# Recognizing a hydrophobic patch with charged borders on a DUF4390 protein

A binder gains from burying nonpolar surface, but pays for any charge that it strips of water and leaves unpaired. This site on a gammaproteobacterial DUF4390 domain-containing protein posed both problems, with leucines, tryptophans and a valine lying among arginines and a glutamate.

Target sequence: MRCLRSRFRFADSPGRRRGLALLCLICLPLAAQASELDVRLAYARADGDSWLVTTRVDIELDDEAERLLRAGLRLRVEVEFAVARPRPVIPDSQLTLVVRTVYLEFDREAERFVVSSPSADARAEFATMFSALRKIGYVADQPLVGQDELQPGEPHTFSVQARLFPDESGWWSRNVTGRLGFGLFLRSQTYTWSVTP

The starting design was a three-helix minibinder of 84 residues: MSLFSRERIIEFFRELLNDFRSGAADDYSEQEIEELLFFVIALAEVYFGVDLEAIDDDDFGGGDYTDEERELFRELYQAITERL

In silico complex, binder last:
């Protein structure tokens, strides 16, 4: 049964609008923001000798995660890109798989969120967790597969999946987070689409 | 979804207290002890609702603890802060 939207009509008078406003104040839900990891968009384009993949991953961490980051938790985010070729009678053949890894932590002295990628020798600082997560979630033009590796006229399955973990390296992981027994916090659904070159 | 389970956190507090009492934590630097304290406090706030401004009260900041769990947190907090 649909929510009674006709009850908004009762807010046409000053008294009903005041009553509705009071209900809104009383009913302001303590919306517990859940942590989520979702691939919103992914697409491939051919450029030069390669197929490039662009994706946007929405990474939402709740106040619990922010509090723990500010207390020294370090997070690892992996964005996995893959392509496979369907085969008529046997399982699909995975042509390539690339994993992009970045780390998120909080520098208490600087009061900044830090995003780092050792493979790219890159580091960036952000005033808010929101801006750091948006930077992590946007990957532009990731090279994935050579154009000559795809069979023209055949459908190929491209995929993106994101994962988020506590970092399990170093003193902190061995003595603190490793004892809490946690290997994977969040995993997005695998976002798949078909490309026929 | 919660990053850690409450049961795992209580066991972590027990293991950590045992490390401090047995001498297994003697090699931690002052910076490591401070970082550990901040994290233990964050776990207590987030998962058990401890009020840090009331940590010196009779109920040790309150929280959604059993009496045994609250005493464990008190003992751990004292063991860590004695190193600072």
């Amino acid at each position: 049964m649909r929510c009674l939207r006709s009850r908004f009509r009762f807010a046409d008078s000053p008294g009903r609008r005041r009553g509705l406003a009071l209900l809104c104040l009383i009913c302001l839900p303590l919306a517990a923001q859940a942590s989520e990891l979702d691939v919103r968009l992914a697409y491939a384009r051919a450029d030069g000798d390669s197929w490039l993949v662009t994706t946007r991953v929405d990474i939402e961490l709740d106040d619990e995660a922010e509090r723990l980051l500010r207390a020294g938790l370090r997070l690892r985010v992996e964005v996995e890109f893959a392509v496979a070729r369907p085969r008529p009678v046997i399982p699909d053949s995975q042509l390539t798989l690339v994993v992009r890894t970045v780390y998120l932590e909080f520098d208490r002295e600087a009061e900044r969120f830090v995003v780092s990628s050792p493979s790219a020798d890159a580091r960036a600082e952000f005033a808010t967790m929101f801006s750091a997560l948006r930077k992590i979630g946007y990957v532009a033009d990731q090279p994935l597969v050579g154009q000559d590796e795809l069979q023209p006229g055949e459908p190929h399955t491209f995929s993106v999946q994101a994962r988020l973990f506590p970092d399990e390296s170093g003193w902190w992981s061995r003595n603190v987070t490793g004892r809490l027994g946690f290997g994977l916090f969040l995993r997005s659904q695998t976002y798949t689409w078909s490309v026929t070159p | 979804m919660s990053l850690f389970s409450r049961e795992r956190i209580i066991e972590f507090f027990r293991e950590l207290l045992n490390d401090f009492r047995s001498g297994a934590a003697d090699d931690y630097s002052e910076q490591e002890i401070e970082e550990l304290l901040f994290f233990v406090i964050a776990l207590a706030e987030v998962y058990f609702g401890v009020d840090l401004e009331a940590i010196d009260d009779d109920d040790f900041g309150g929280g959604d603890y059993t009496d045994e769990e609250r005493e464990l947190f008190r003992e751990l907090y004292q063991a860590i802060t004695e190193r600072l």

Nothing here was made or assayed; all structures and outcomes were computed. Each mutant was built from, and compared with, the best design so far, called the incumbent. Mutations are always in the binder, and the residues they contact belong to the target.

## 1. I9->Y and F39->L

I9, in helix 1, grazed target L180, while F39, in helix 2, lay against A71, W172, V176 and L180. Computed binding went down sharply. No reliable pose emerged. Losing the ring may have left a hydrophobic hollow underfilled, though the larger tyrosine could also have interfered.

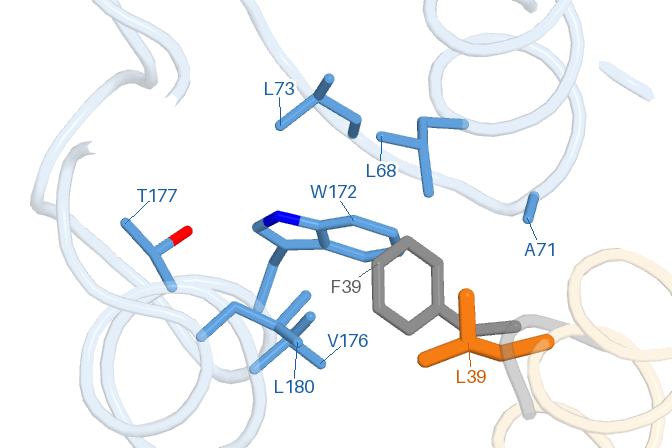
F39->L near target A71, W172, V176 and L180, with the old side chain gray, the new one orange and target residues blue. Throughout, dashed lines are the polar contacts of just the one model drawn; the text goes by what most predictions agree on, which may be fewer bonds.

## 2. E35->W and F39->I

In helix 2, E35 skimmed target A71, R108 and W172, and F39 retained its starting contacts. The pair was predicted to weaken binding. W35 met W171, but I39 reached only W172, suggesting that a branched side chain covered the patch less well than a ring.

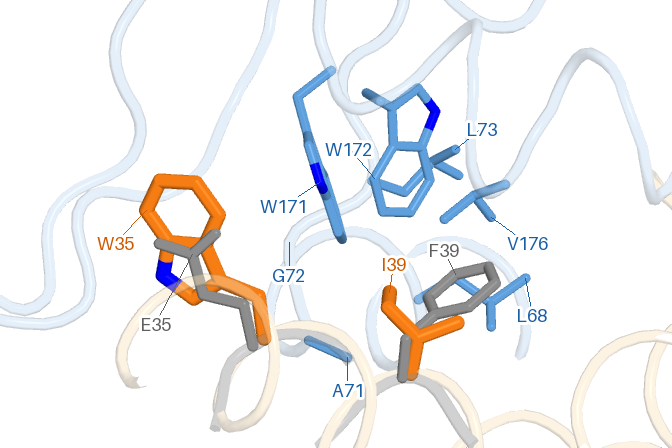
F39->I and E35->W beside target A71, W171, W172 and V176.

## 3. M1->S and T81->K

The terminal M1 brushed target S35 and D62; T81, in helix 3, had no lasting contact. Predicted affinity rose, and this mutant became the incumbent. S1 only grazed L184, and K81 made no steady contact. Binder S2 gained a backbone hydrogen bond with L184, and binder R8 and L43 settled against L180, so the benefit may have been indirect.

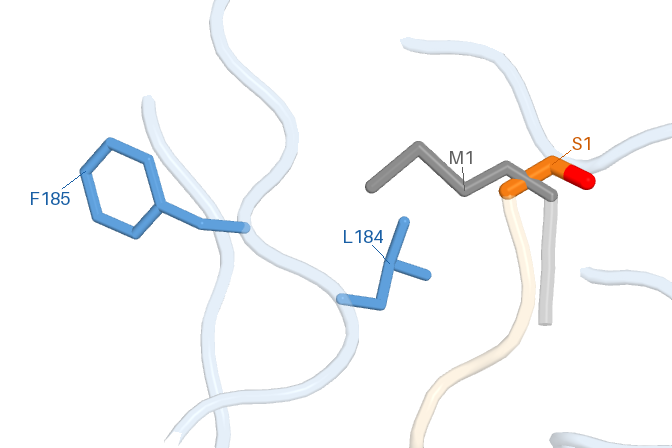
M1->S near target L184 and F185.

## 4. L3->D and R8->I

L3, in the N-terminal loop, contacted target A65, L68 and L184, and its backbone hydrogen-bonded to E64, G183 and L184. R8, in helix 1, leaned on L180. The mutant was far inferior by the score and could not be placed with confidence. A carboxylate among nonpolar groups and near E64 was a plausible cause, though I8 may have contributed.

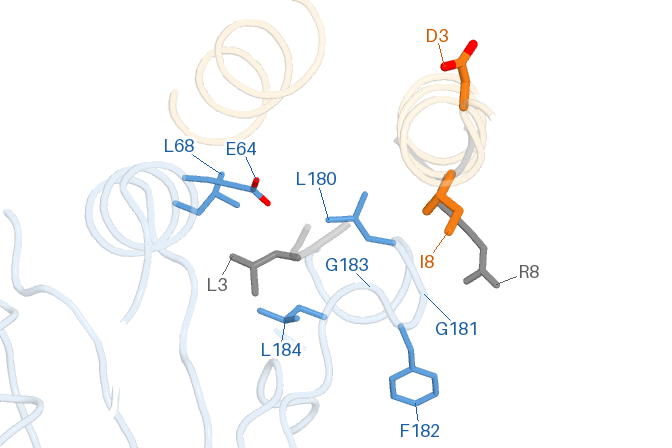
L3->D and R8->I, overlaid on the incumbent's pose near target E64, L68, L180 and L184.

## 5. F12->W and E32->R

F12, in helix 1, covered target V176, R179 and L180; E32, in helix 2, rested on W171. Computed binding was essentially unchanged, and the incumbent stayed. Both replacements kept the same partners, which suggested room for a bigger ring at 12 and little charge preference at 32.

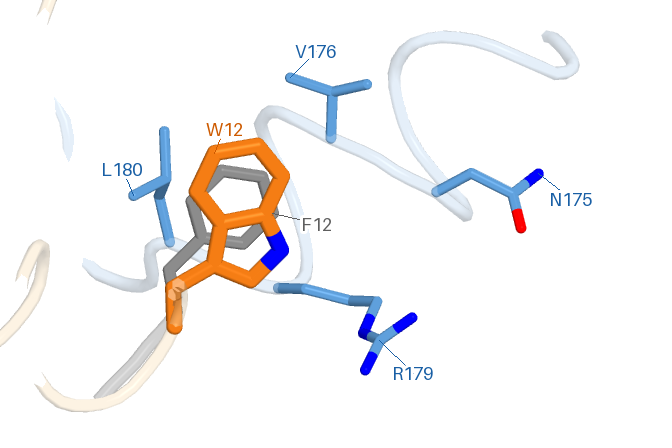
F12->W beside target V176, R179 and L180.

## 6. F12->R and F38->I

F12 again started on target V176, R179 and L180, and F38, in helix 2, on R108. The pair was predicted to strengthen binding and was carried forward. I38 contacted A71, while R12 lay along R179 and L180 and hydrogen-bonded to the N175 backbone. That bond may have offset the like charge of R179 and its lost salt bridge with binder D19, but neither mutation was isolated.

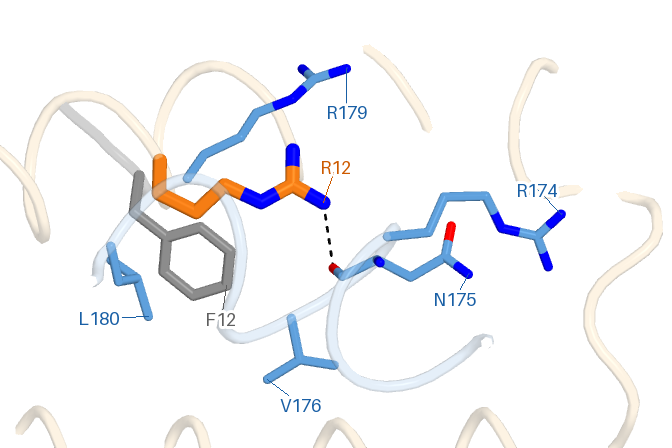
F12->R beside target N175, R179 and L180.

## 7. L3->Q and E45->L

L3 now nestled against target A65, P166 and F185, and E45, in helix 2, formed a salt bridge with R67. Predicted affinity fell steeply, with no dependable pose. Putting an amide in a nonpolar niche and removing a charge partner could each have been costly.

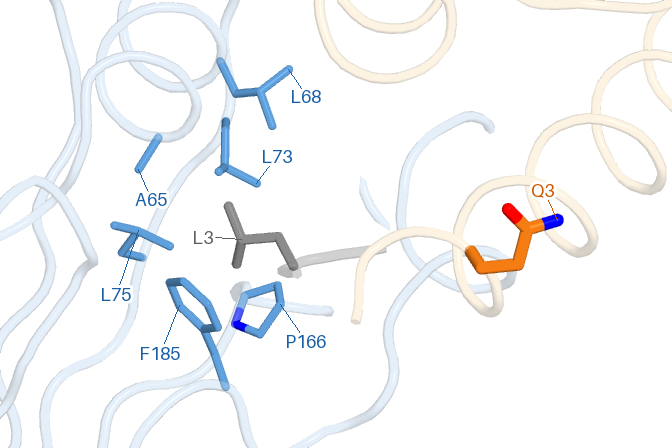
L3->Q, overlaid on the incumbent's pose near target A65, P166 and F185.

## 8. F4->V and F39->H

F4, in the N-terminal loop, sat among target L68, L73, P166, L180 and G181. F39 spanned L68, A71, L73, W172, V176 and T177. The mutations were expected to hurt badly. The binder shifted, leaving V4 on F182 and H39 on L73 and W171. Valine was probably too small, and histidine too polar, to replace these rings.

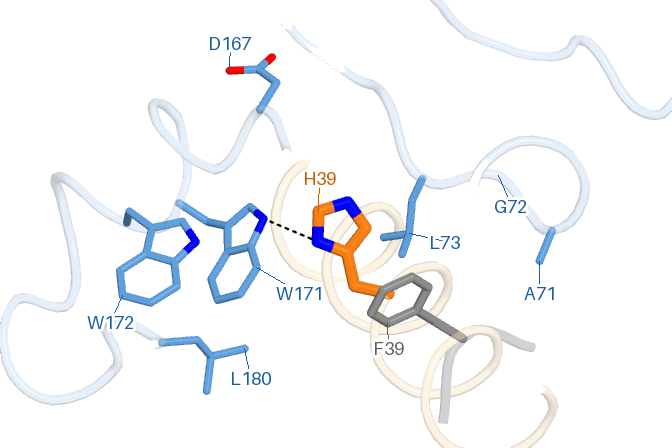
F39->H near target A71, L73, W171 and W172.

## 9. S1->M and R12->L

S1 brushed target F185, while R12 bonded to the N175 backbone and flanked R179 and L180. The score was about level, so neither mutation was kept. M1 rested on F185, L12 covered V176, R179 and L180, and binder D19 paired with R179 again. These gains may have balanced the lost hydrogen bond.

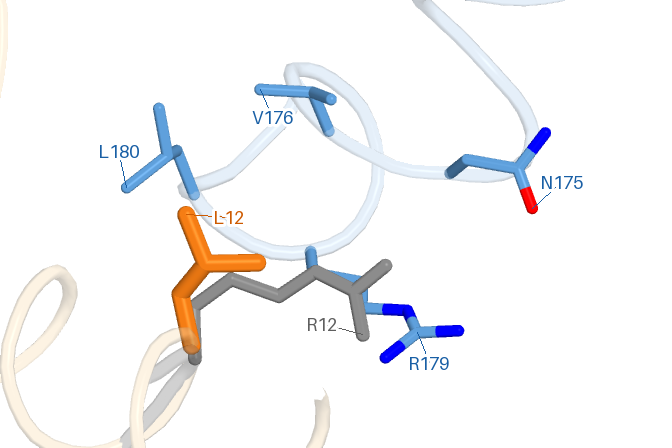
R12->L near target N175, V176, R179 and L180, with the old binder overlaid on the new pose.

## 10. R8->K and E45->D

R8 lightly touched target R179, L180 and F182, and E45 paired with R67. Predicted affinity held steady, leaving the incumbent in place. K8 lay on L180 and D45 kept the salt bridge, so preserving the charges apparently sufficed.

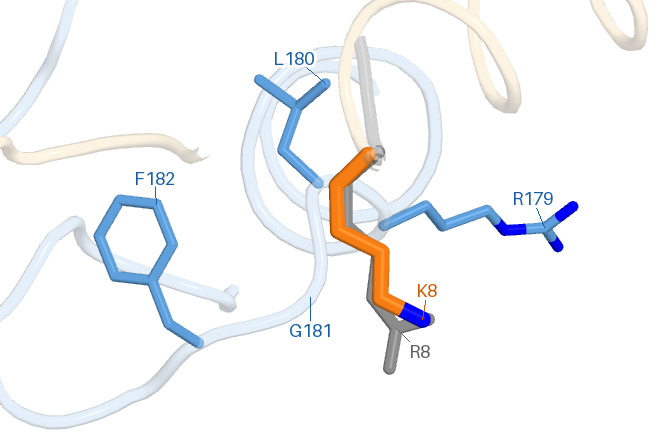
R8->K beside target R179, L180 and F182.

## 11. F4->I and Y28->F

F4 occupied the pocket around target L68, L73 and P166; Y28, in the loop before helix 2, hydrogen-bonded to N175. Computed binding went down. I4 reached only L180 and F182, and F28 contacted W171 and N175 without a hydroxyl to bond with. Either the vacated pocket or the missing bond could explain the decline.

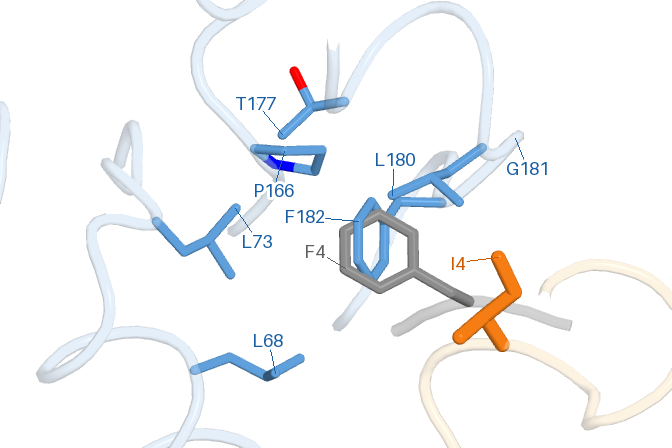
F4->I near target L68, L73, P166, L180 and F182.

## 12. E35->D and A54->G

E35 rested on target W172, whereas A54, in a loop, had no stable partner. This mutant was superior by the score and became the incumbent. D35 formed a salt bridge with R108, binder R8 bonded to the G181 backbone, and binder L3 reached L73. The shorter acid may have suited R108 better, although G54, still without a steady contact, could have acted through loop flexibility.

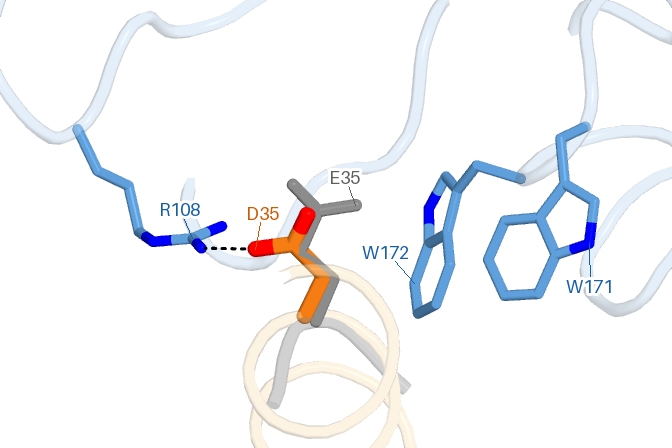
E35->D near target R108, W171 and W172.

## 13. F4->L and L36->W

F4 filled its pocket, now including target T177, while L36, in helix 2, skimmed W172 and V176. The pair was predicted to weaken binding greatly. The pose moved: L4 lay on L180 and F182, W36 met W171 and N175, and binder L3 left L73, P166 and F185. An underfilled pocket, the bulky indole or both may have displaced the binder.

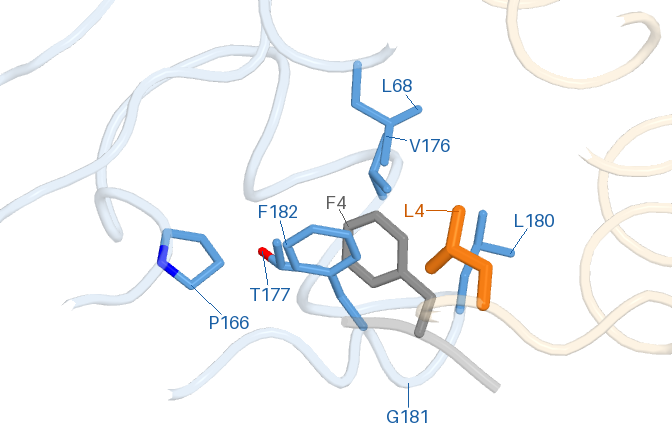
F4->L near target L68, P166, L180 and F182.

## 14. S5->L and I38->L

S5, in the N-terminal loop, touched target F182, and I38 lay across A71 and R108. Predicted affinity dropped a long way. L5 contacted G183, L38 kept only R108, and binder L3 lost L73, P166 and F185. The larger residue at 5 may have rearranged the loop, but the change at 38 could share the blame.

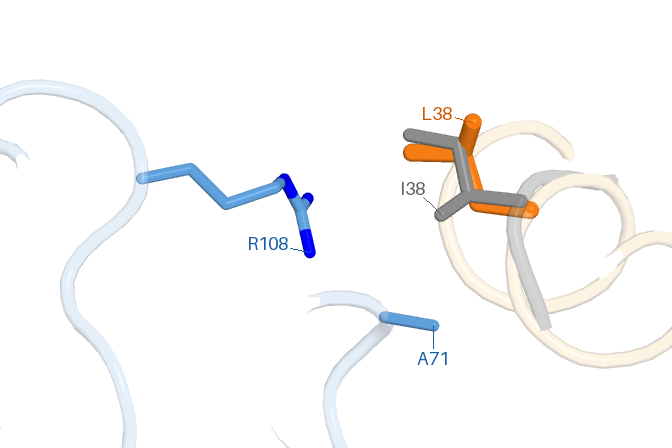
I38->L beside target A71 and R108.

## 15. R8->P and F39->L

R8 contacted target L180 and F182 and bonded to the G181 backbone; F39 covered A71, G72, L73, W172, V176 and T177. The score marked this mutant as much inferior. P8 scarcely reached L180, and L39 was left with A71, W171 and W172. Proline could not supply arginine's hydrogen bond and may have strained helix 1, while leucine apparently covered too little of the patch.

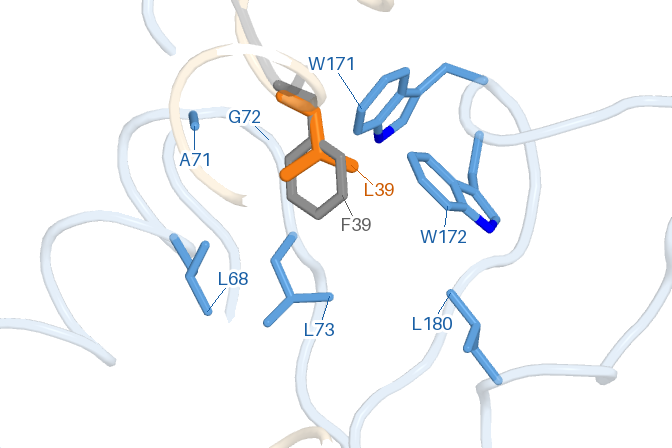
F39->L near target A71, L73, W171 and W172.

## 16. R12->F and Q31->W

R12 held the target N175 backbone, and Q31, in helix 2, grazed R108. These mutations were expected to hurt. F12 returned to V176, R179 and L180, while W31 found no steady partner. The lost hydrogen bond was an incomplete explanation, since the mutant with L12 had fared about as well without it; an exposed tryptophan may also have counted.

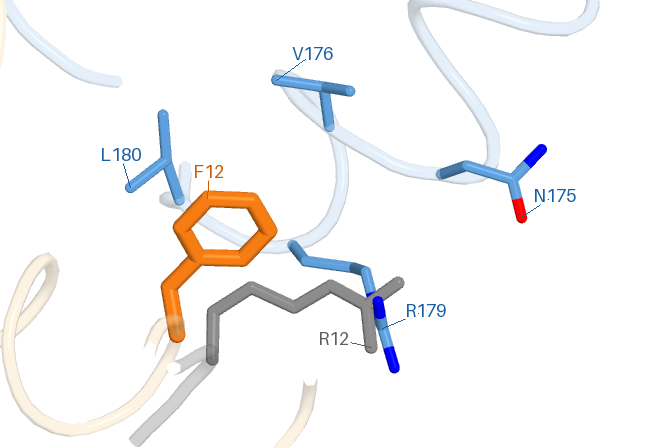
R12->F beside target N175, V176, R179 and L180.

## 17. E45->N and Y47->F

In helix 2, E45 paired with target R67 and Y47 brushed L68. Computed binding fell markedly. N45 hardly reached R67, while F47 rested on E64 and L68. Loss of the salt bridge was a likely cause, consistent with the tolerance of D45, though the change at 47 was not tested alone.

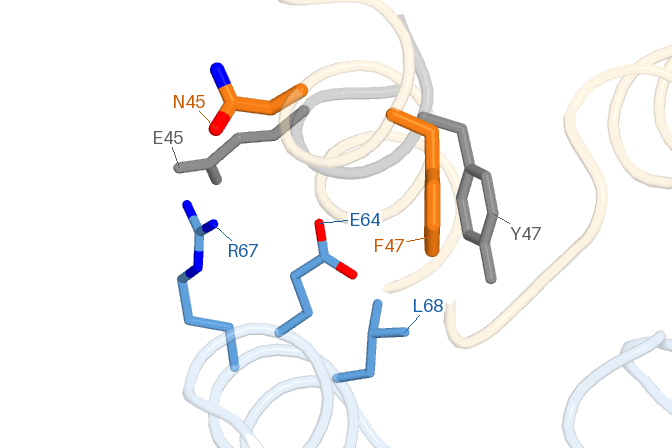
Y47->F and E45->N near target E64, R67 and L68.

## What the predictions favor

Mutant 12 was the best overall, with predicted binding far stronger than at the start and a confidently modelled interface. It carried M1->S, F12->R, E35->D, F38->I, A54->G and T81->K.

Final sequence: SSLFSRERIIERFRELLNDFRSGAADDYSEQEIEDLLIFVIALAEVYFGVDLEGIDDDDFGGGDYTDEERELFRELYQAIKERL

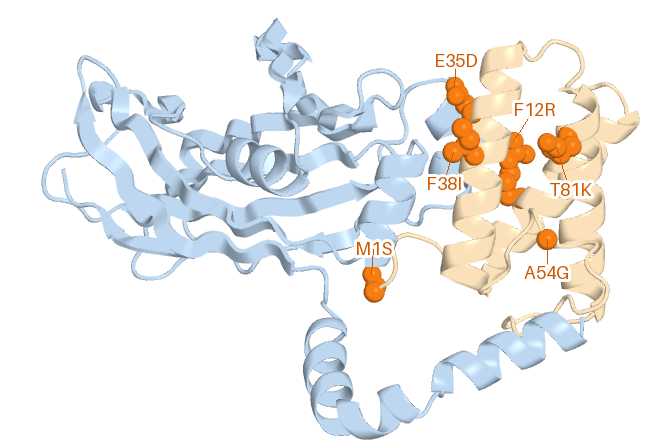
The final complex, with the target pale blue, the binder pale orange and side chains that differ from the start as orange spheres.

Because mutations came in pairs, preferences at single positions remained inferences. The predictions favored a hydrophobic center: binder F4 among target L68, L73, P166 and L180, and binder F39 against A71, L73, W172 and V176. Binder L3, L43 and V46 extended this nonpolar surface, and I38 covered target A71.

At the border, they favored an acid at binder position 45 for target R67, aspartate at 35 for R108, and arginine or lysine at 8 beside L180. Position 12 was more permissive, accommodating arginine, leucine or an aromatic ring.

The changes to avoid were those seen only in mutants with weaker predicted binding, chiefly smaller or more polar replacements for F4 and F39, polar residues at 3, isoleucine or proline at 8, added bulk at 5 or 36, and loss of the negative charge at 45.